# Reading a nanobody interface with a BolA family transcriptional regulator

The starting design was a 120-residue nanobody (VHH) that sat across a helical face and a neighbouring strand of its target, a BolA family transcriptional regulator.

Target sequence: MTKTQEIESRLRDAFAPSELLVRDDSESHRGHSGFQEGGESHFHVVIRSSAFQGQSRLQNHRAVHSALGADLMGRIHALSMDLGA

Starting nanobody: EVQLVESGGGLVQAGGSLRLSCAASGFTFDDYRMDWYRQAPGKQRVVVASILDFGDTHYSNSVKGRFTISRDNAKNTVYLQMNSLKPEDTAVYYCAAIDLYSGIMFPNYWGQGTQVTVSS

Numbering is sequential along each chain, with no antibody scheme applied. The binder's CDR3 ran past target R57, L58 and H61, then made backbone hydrogen bonds to target L79 and M81. CDR1 and CDR2 met the target helix around H65, where binder D53 formed a salt bridge with target R62.

Every structure and binding outcome here was predicted from a modelled interface, and none was measured. Each round mutated the parent sequence, meaning the best binder up to that point.

## Round 1: F106W

In CDR3, F106 rested against target H77 and A78. Consider F106W, which tended to worsen predicted binding relative to the parent sequence. Tryptophan reached the same residues, so the contacts alone did not explain the loss, though the larger ring may have fitted less well. F106 stayed.

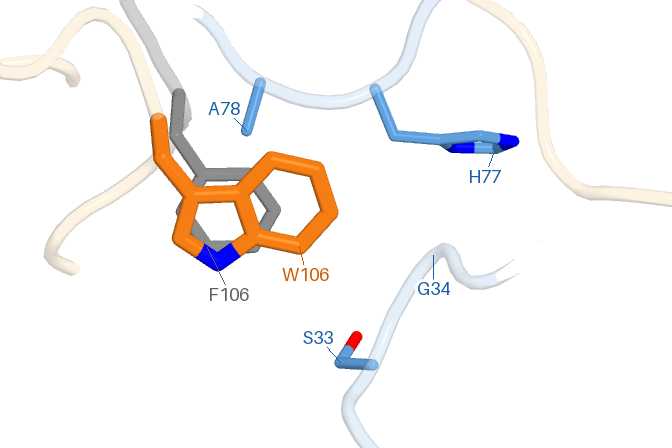
F106W near target H77 and A78, with the old side chain gray, the new one orange and target residues blue. Only one of the repeated predictions is pictured each time, with dashes for its possible hydrogen bonds; the discussion ignores those that don't recur across predictions.

## Round 2: M105Y

M105 in CDR3 nestled among target V64, H65, L68, M73, L79 and M81, and its backbone bonded to that of L79. The M105Y variant was predicted to engage the target far less strongly than the parent sequence did. No reliable binding geometry emerged. A rigid ring with a polar tip was probably too much for this largely hydrophobic pocket.

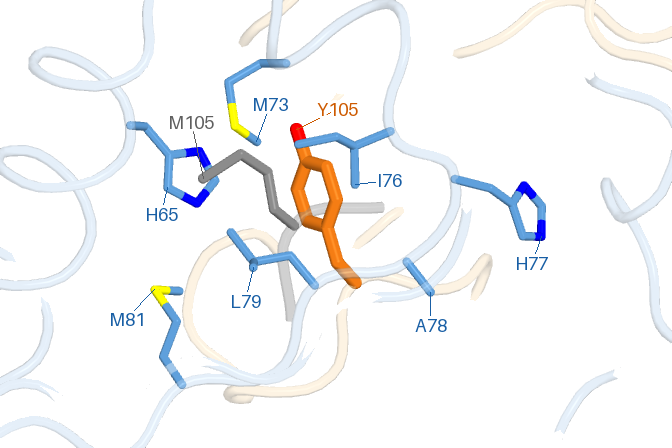
M105Y among target H65, M73, L79 and M81.

## Round 3: R33Q and G103S

R33 in CDR1 lay against target H65 and hydrogen-bonded to it, while G103 in CDR3 paired backbones with target M81. In terms of predicted binding, R33Q with G103S was a large step backward from the parent sequence. The variant could not be placed with confidence. Shortening the arginine may have cost the H65 interaction, but neither mutation was tested alone.

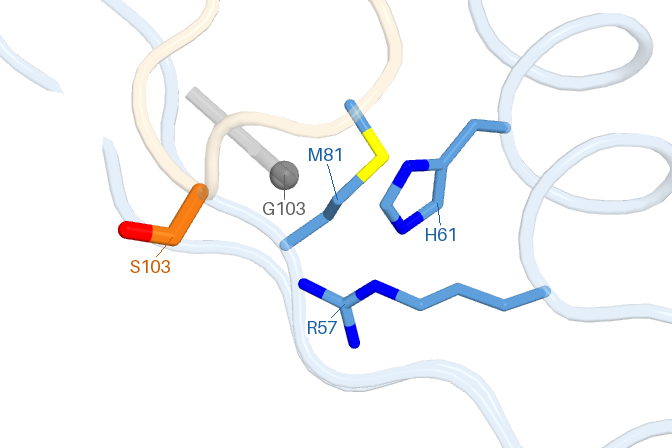
G103S, overlaid on the parent pose, near target R57, H61 and M81.

## Round 4: Y101F

Y101 in CDR3 touched target L58 and made a backbone hydrogen bond with target R57. Going by the prediction, the Y101F variant would presumably bind about on par with the parent sequence. Phenylalanine kept that bond, added one to target H61, and leaned on R57 instead of L58. The hydroxyl therefore looked dispensable, but with no clear gain, Y101 was retained.

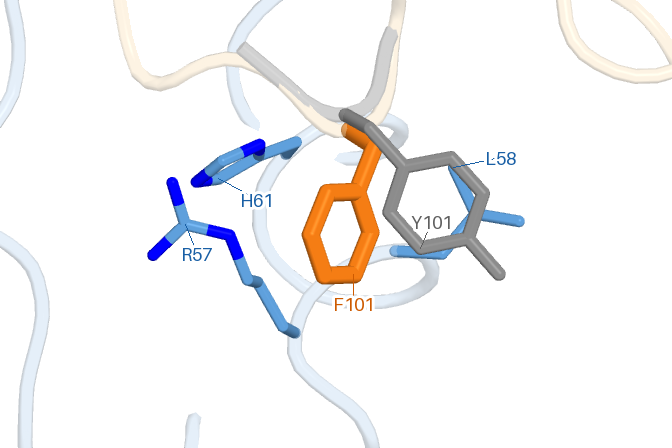
Y101F beside target R57, L58 and H61.

## Round 5: M105N

This mutation replaced the methionine in the pocket around target L68 and M73 with a short amide. It seemed that M105N, placed in the parent sequence, was highly unfavorable to computed binding. There was no dependable model of its contacts. Asparagine would likely underfill the pocket and bury polar atoms among greasy side chains.

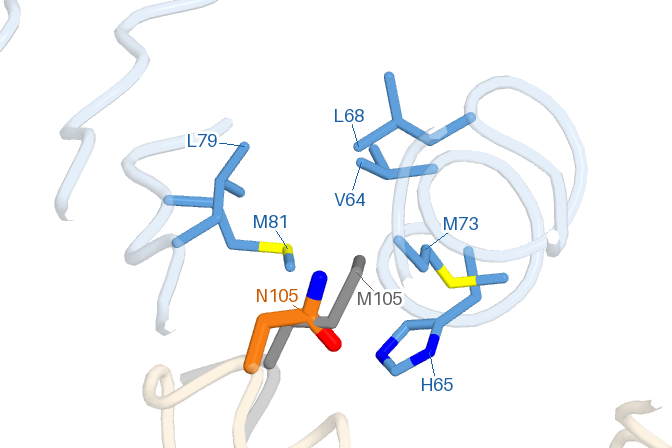
M105N, overlaid on the parent pose, among target V64, H65, L68, M73, L79 and M81.

## Round 6: L52V and M105Y

L52 in CDR2 and M105 in CDR3 both pressed against target H65. The predicted outcome of L52V with M105Y was a large loss of engagement relative to the parent sequence, with no convincing docked arrangement. M105Y had done similar damage alone, so valine offered no evident rescue, and its own effect remained unknown.

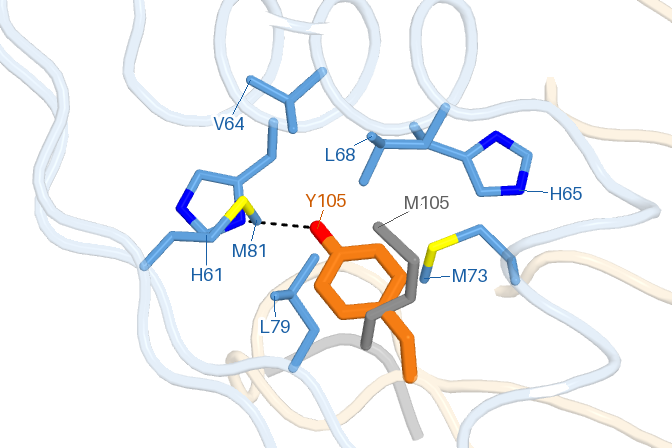
M105Y in the double mutant, near target H61, H65, L68 and M73.

## Round 7: I104L and M105K

Binder I104 only grazed target L79 and S80, while its neighbour M105 occupied the pocket. Consider I104L with M105K, a pair that sharply worsened predicted binding and left the nanobody's placement uncertain. Burying a lysine charge among hydrophobic residues is costly, which made it the likelier culprit, although the pair did not isolate it.

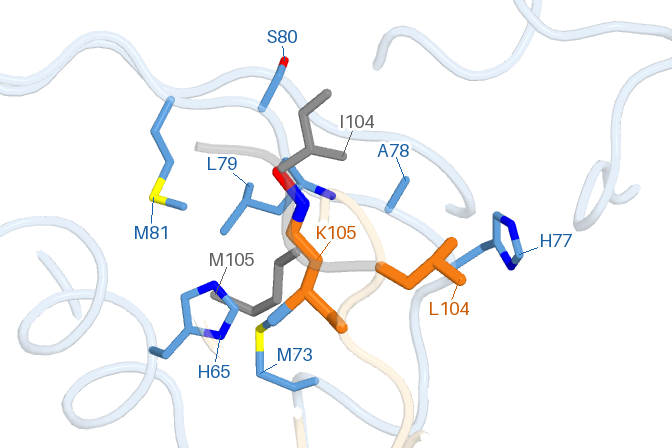
M105K and I104L near target H65, M73 and the stretch from H77 to M81.

## Round 8: F54D and Y101G

F54 in CDR2 lay on target R62, and binder Y101 on target L58. The F54D/Y101G variant was modelled as engaging the target much less strongly than the parent sequence did. Its contacts could not be trusted. Aspartate might have been expected to attract R62, but removing both rings and loosening CDR3 with a glycine may have outweighed any such benefit.

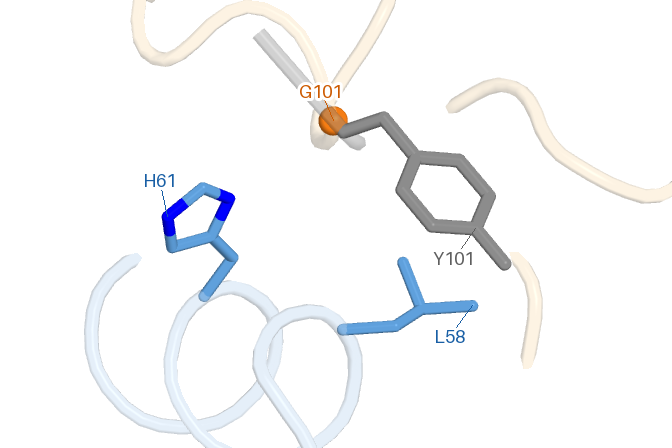
Y101G, overlaid on the parent pose, beside target L58 and H61.

## Round 9: F106I

Here a branched aliphatic side chain replaced the binder's ring against target H77 and A78. In terms of predicted binding, F106I was a long step backward from the parent sequence, and no credible complex resulted. Since tryptophan had cost less, this spot probably preferred a flat aromatic face, ideally of phenylalanine's size.

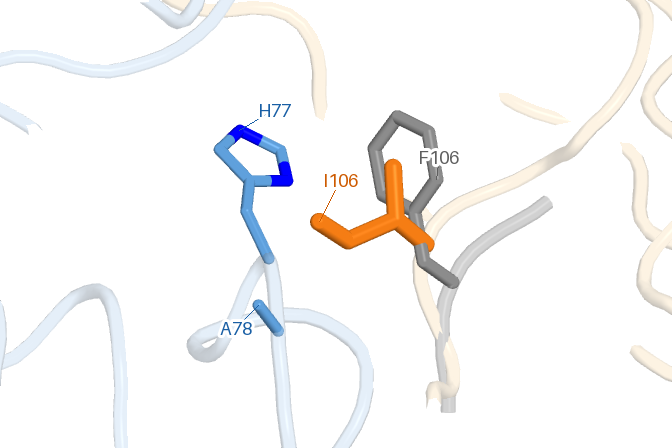
F106I next to target H77 and A78.

## Round 10: H58E and S102Y

H58 in CDR2 touched and hydrogen-bonded to target S66, and S102 in CDR3 had a backbone hydrogen bond with target R57. By the calculation, the H58E/S102Y variant would presumably bind far more weakly than the parent sequence. Its position on the target was unresolved. Glutamate may have been unwelcome near target D71, or tyrosine may have crowded the loop. The starting design remained the parent sequence.

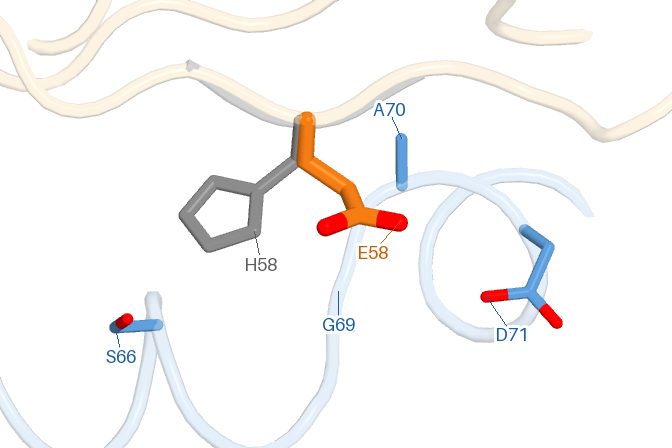
H58E, overlaid on the parent pose, near target S66, G69, A70 and D71.

## Round 11: F54R and G103Q

Binder F54 leaned on target R62, and binder G103 held target M81 backbone to backbone. It seemed that F54R with G103Q, placed in the parent sequence, was favorable to predicted binding, and both were carried forward.

R54 still lay against target R62 despite their like charges, and Q103 kept the backbone bond, so glycine was not required there. Binder S102 switched its backbone hydrogen bond from target R57 to H61, and binder I104 settled against target S80. Arginines can stack their flat guanidinium groups, and glutamine suits an extended strand better than glycine does. Either could have helped, but the credit could not be divided.

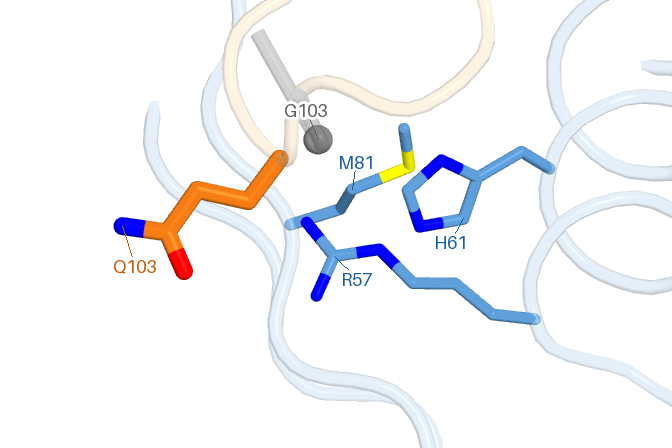
G103Q near target R57, H61 and M81.

## Round 12: M105I

In the new parent sequence, M105 contacted target V64, H65, L68, M73 and M81. The computed outcome of M105I for engagement of the target was an improvement, and the mutation was kept.

Isoleucine retained target H65, M73 and M81 and the backbone bond to L79, but no longer reached V64 or L68. Binder I104 also eased away from target S80. Added contact was thus no explanation. More plausibly, a β-branched side chain steadied the strand pairing while staying compact and nonpolar, a combination that tyrosine, asparagine and lysine lacked.

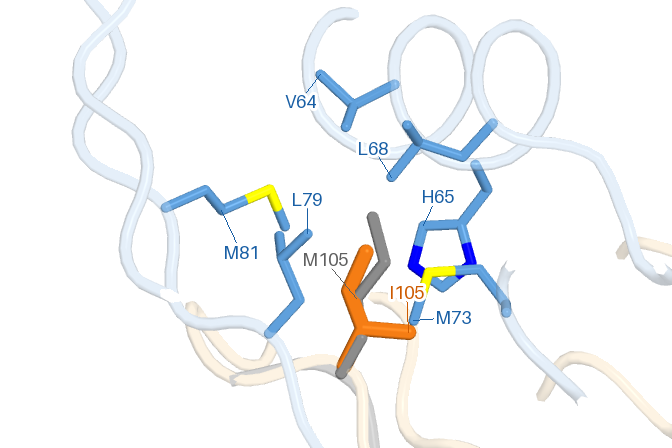
M105I among target V64, H65, L68, M73, L79 and M81.

## Round 13: P107S

P107 in CDR3 merely brushed target H77. In terms of expected binding, P107S was a major step backward from the parent sequence, with no well-defined bound structure. So faint a contact hardly accounted for that. Proline restricts the backbone, and it may have held binder I105 and F106 in position.

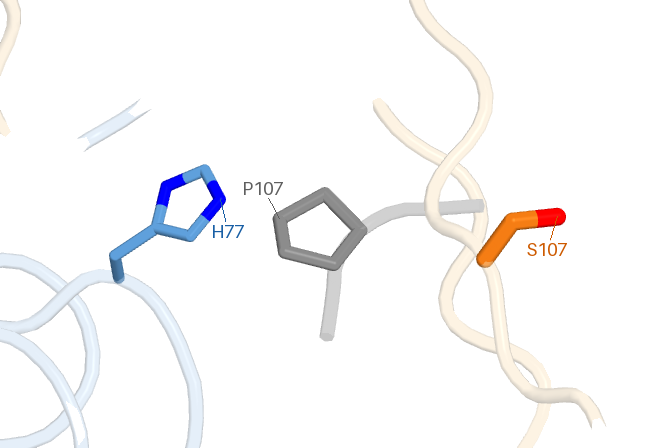
P107S, overlaid on the parent pose, beside target H77.

## Round 14: R33Y and R54E

Binder R33 still hydrogen-bonded to target H65, and binder R54 sat against target R62. As modelled, the R33Y/R54E variant would presumably bind much more weakly than the parent sequence. No trustworthy pose showed whether glutamate paired with R62. As in round 3, losing R33 was a plausible cause, confounded by a second mutation.

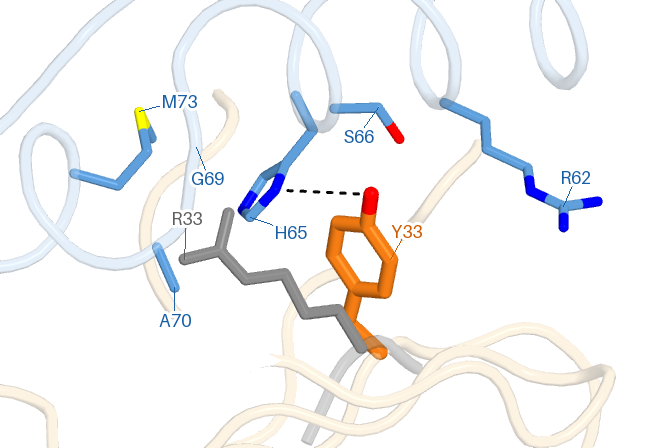
R33Y near target R62, H65, S66 and M73.

## Round 15: L52G and I104F

Binder L52 rested on target H65, while binder I104 skimmed target A78, L79 and S80. It seemed that L52G with I104F was strongly unfavorable to predicted binding in the parent sequence. The interface was too uncertain to read. Glycine may have left a gap beside H65, or phenylalanine may have disturbed the strand pairing.

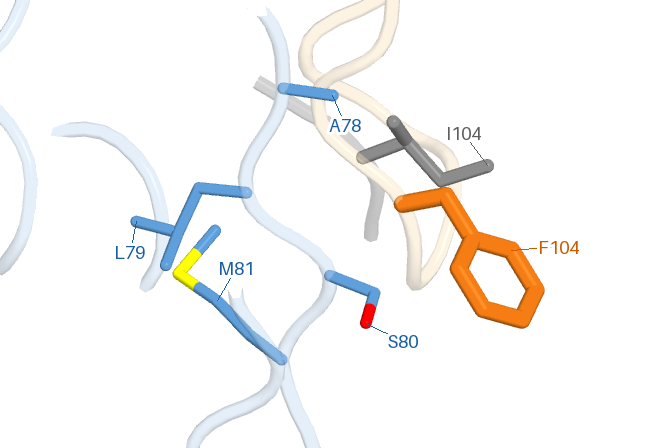
I104F alongside target A78, L79, S80 and M81.

## Round 16: R54E and H58Y

In CDR2, R54 adjoined target R62, and H58 now lay against target S66 and G69. The predicted outcome of R54E with H58Y was a heavy loss of engagement compared with the parent sequence, without a reliable pose. Tyrosine may have been too large so close to the helix. Every variant with an acid at binder position 54 had also fared badly, though always alongside another mutation.

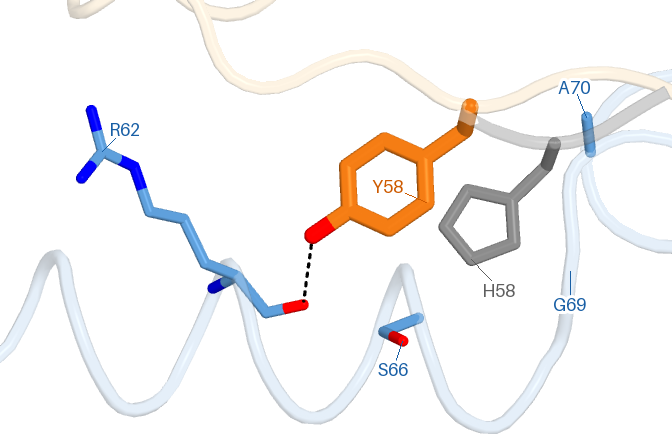
H58Y near target R62, S66, G69 and A70.

## The design with F54R, G103Q and M105I

The best design came from round 12. Its predicted binding was far better than the starting design's, and its interface was modelled with moderate confidence.

Final nanobody: EVQLVESGGGLVQAGGSLRLSCAASGFTFDDYRMDWYRQAPGKQRVVVASILDRGDTHYSNSVKGRFTISRDNAKNTVYLQMNSLKPEDTAVYYCAAIDLYSQIIFPNYWGQGTQVTVSS

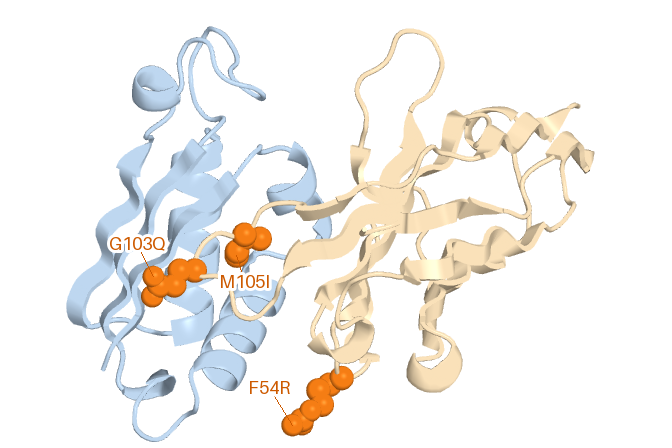
The whole final complex, with the target pale blue, the binder pale orange, and the F54R, G103Q and M105I side chains as orange spheres.

## What this target wanted from a binder

The predictions favored a CDR3 that paired its backbone with target L79 and M81. The clearest preferences in that loop were a nonpolar aliphatic side chain at 105, isoleucine ahead of methionine, then phenylalanine at 106 and proline at 107. Position 101 accepted tyrosine or phenylalanine.

Along the helix, the favored design kept binder R33 and L52 on target H65, binder D53 on target R62, and binder H58 on target S66. Binder R54 and Q103 helped as a pair. That evidence was softer, since D53 was never varied and the others changed only in double mutants.

The predictions argued against polar or bulky aromatic residues at binder position 105, against replacing a proline just because it touched little, and, more tentatively, against an acid at 54, however inviting the target's nearby arginine looked.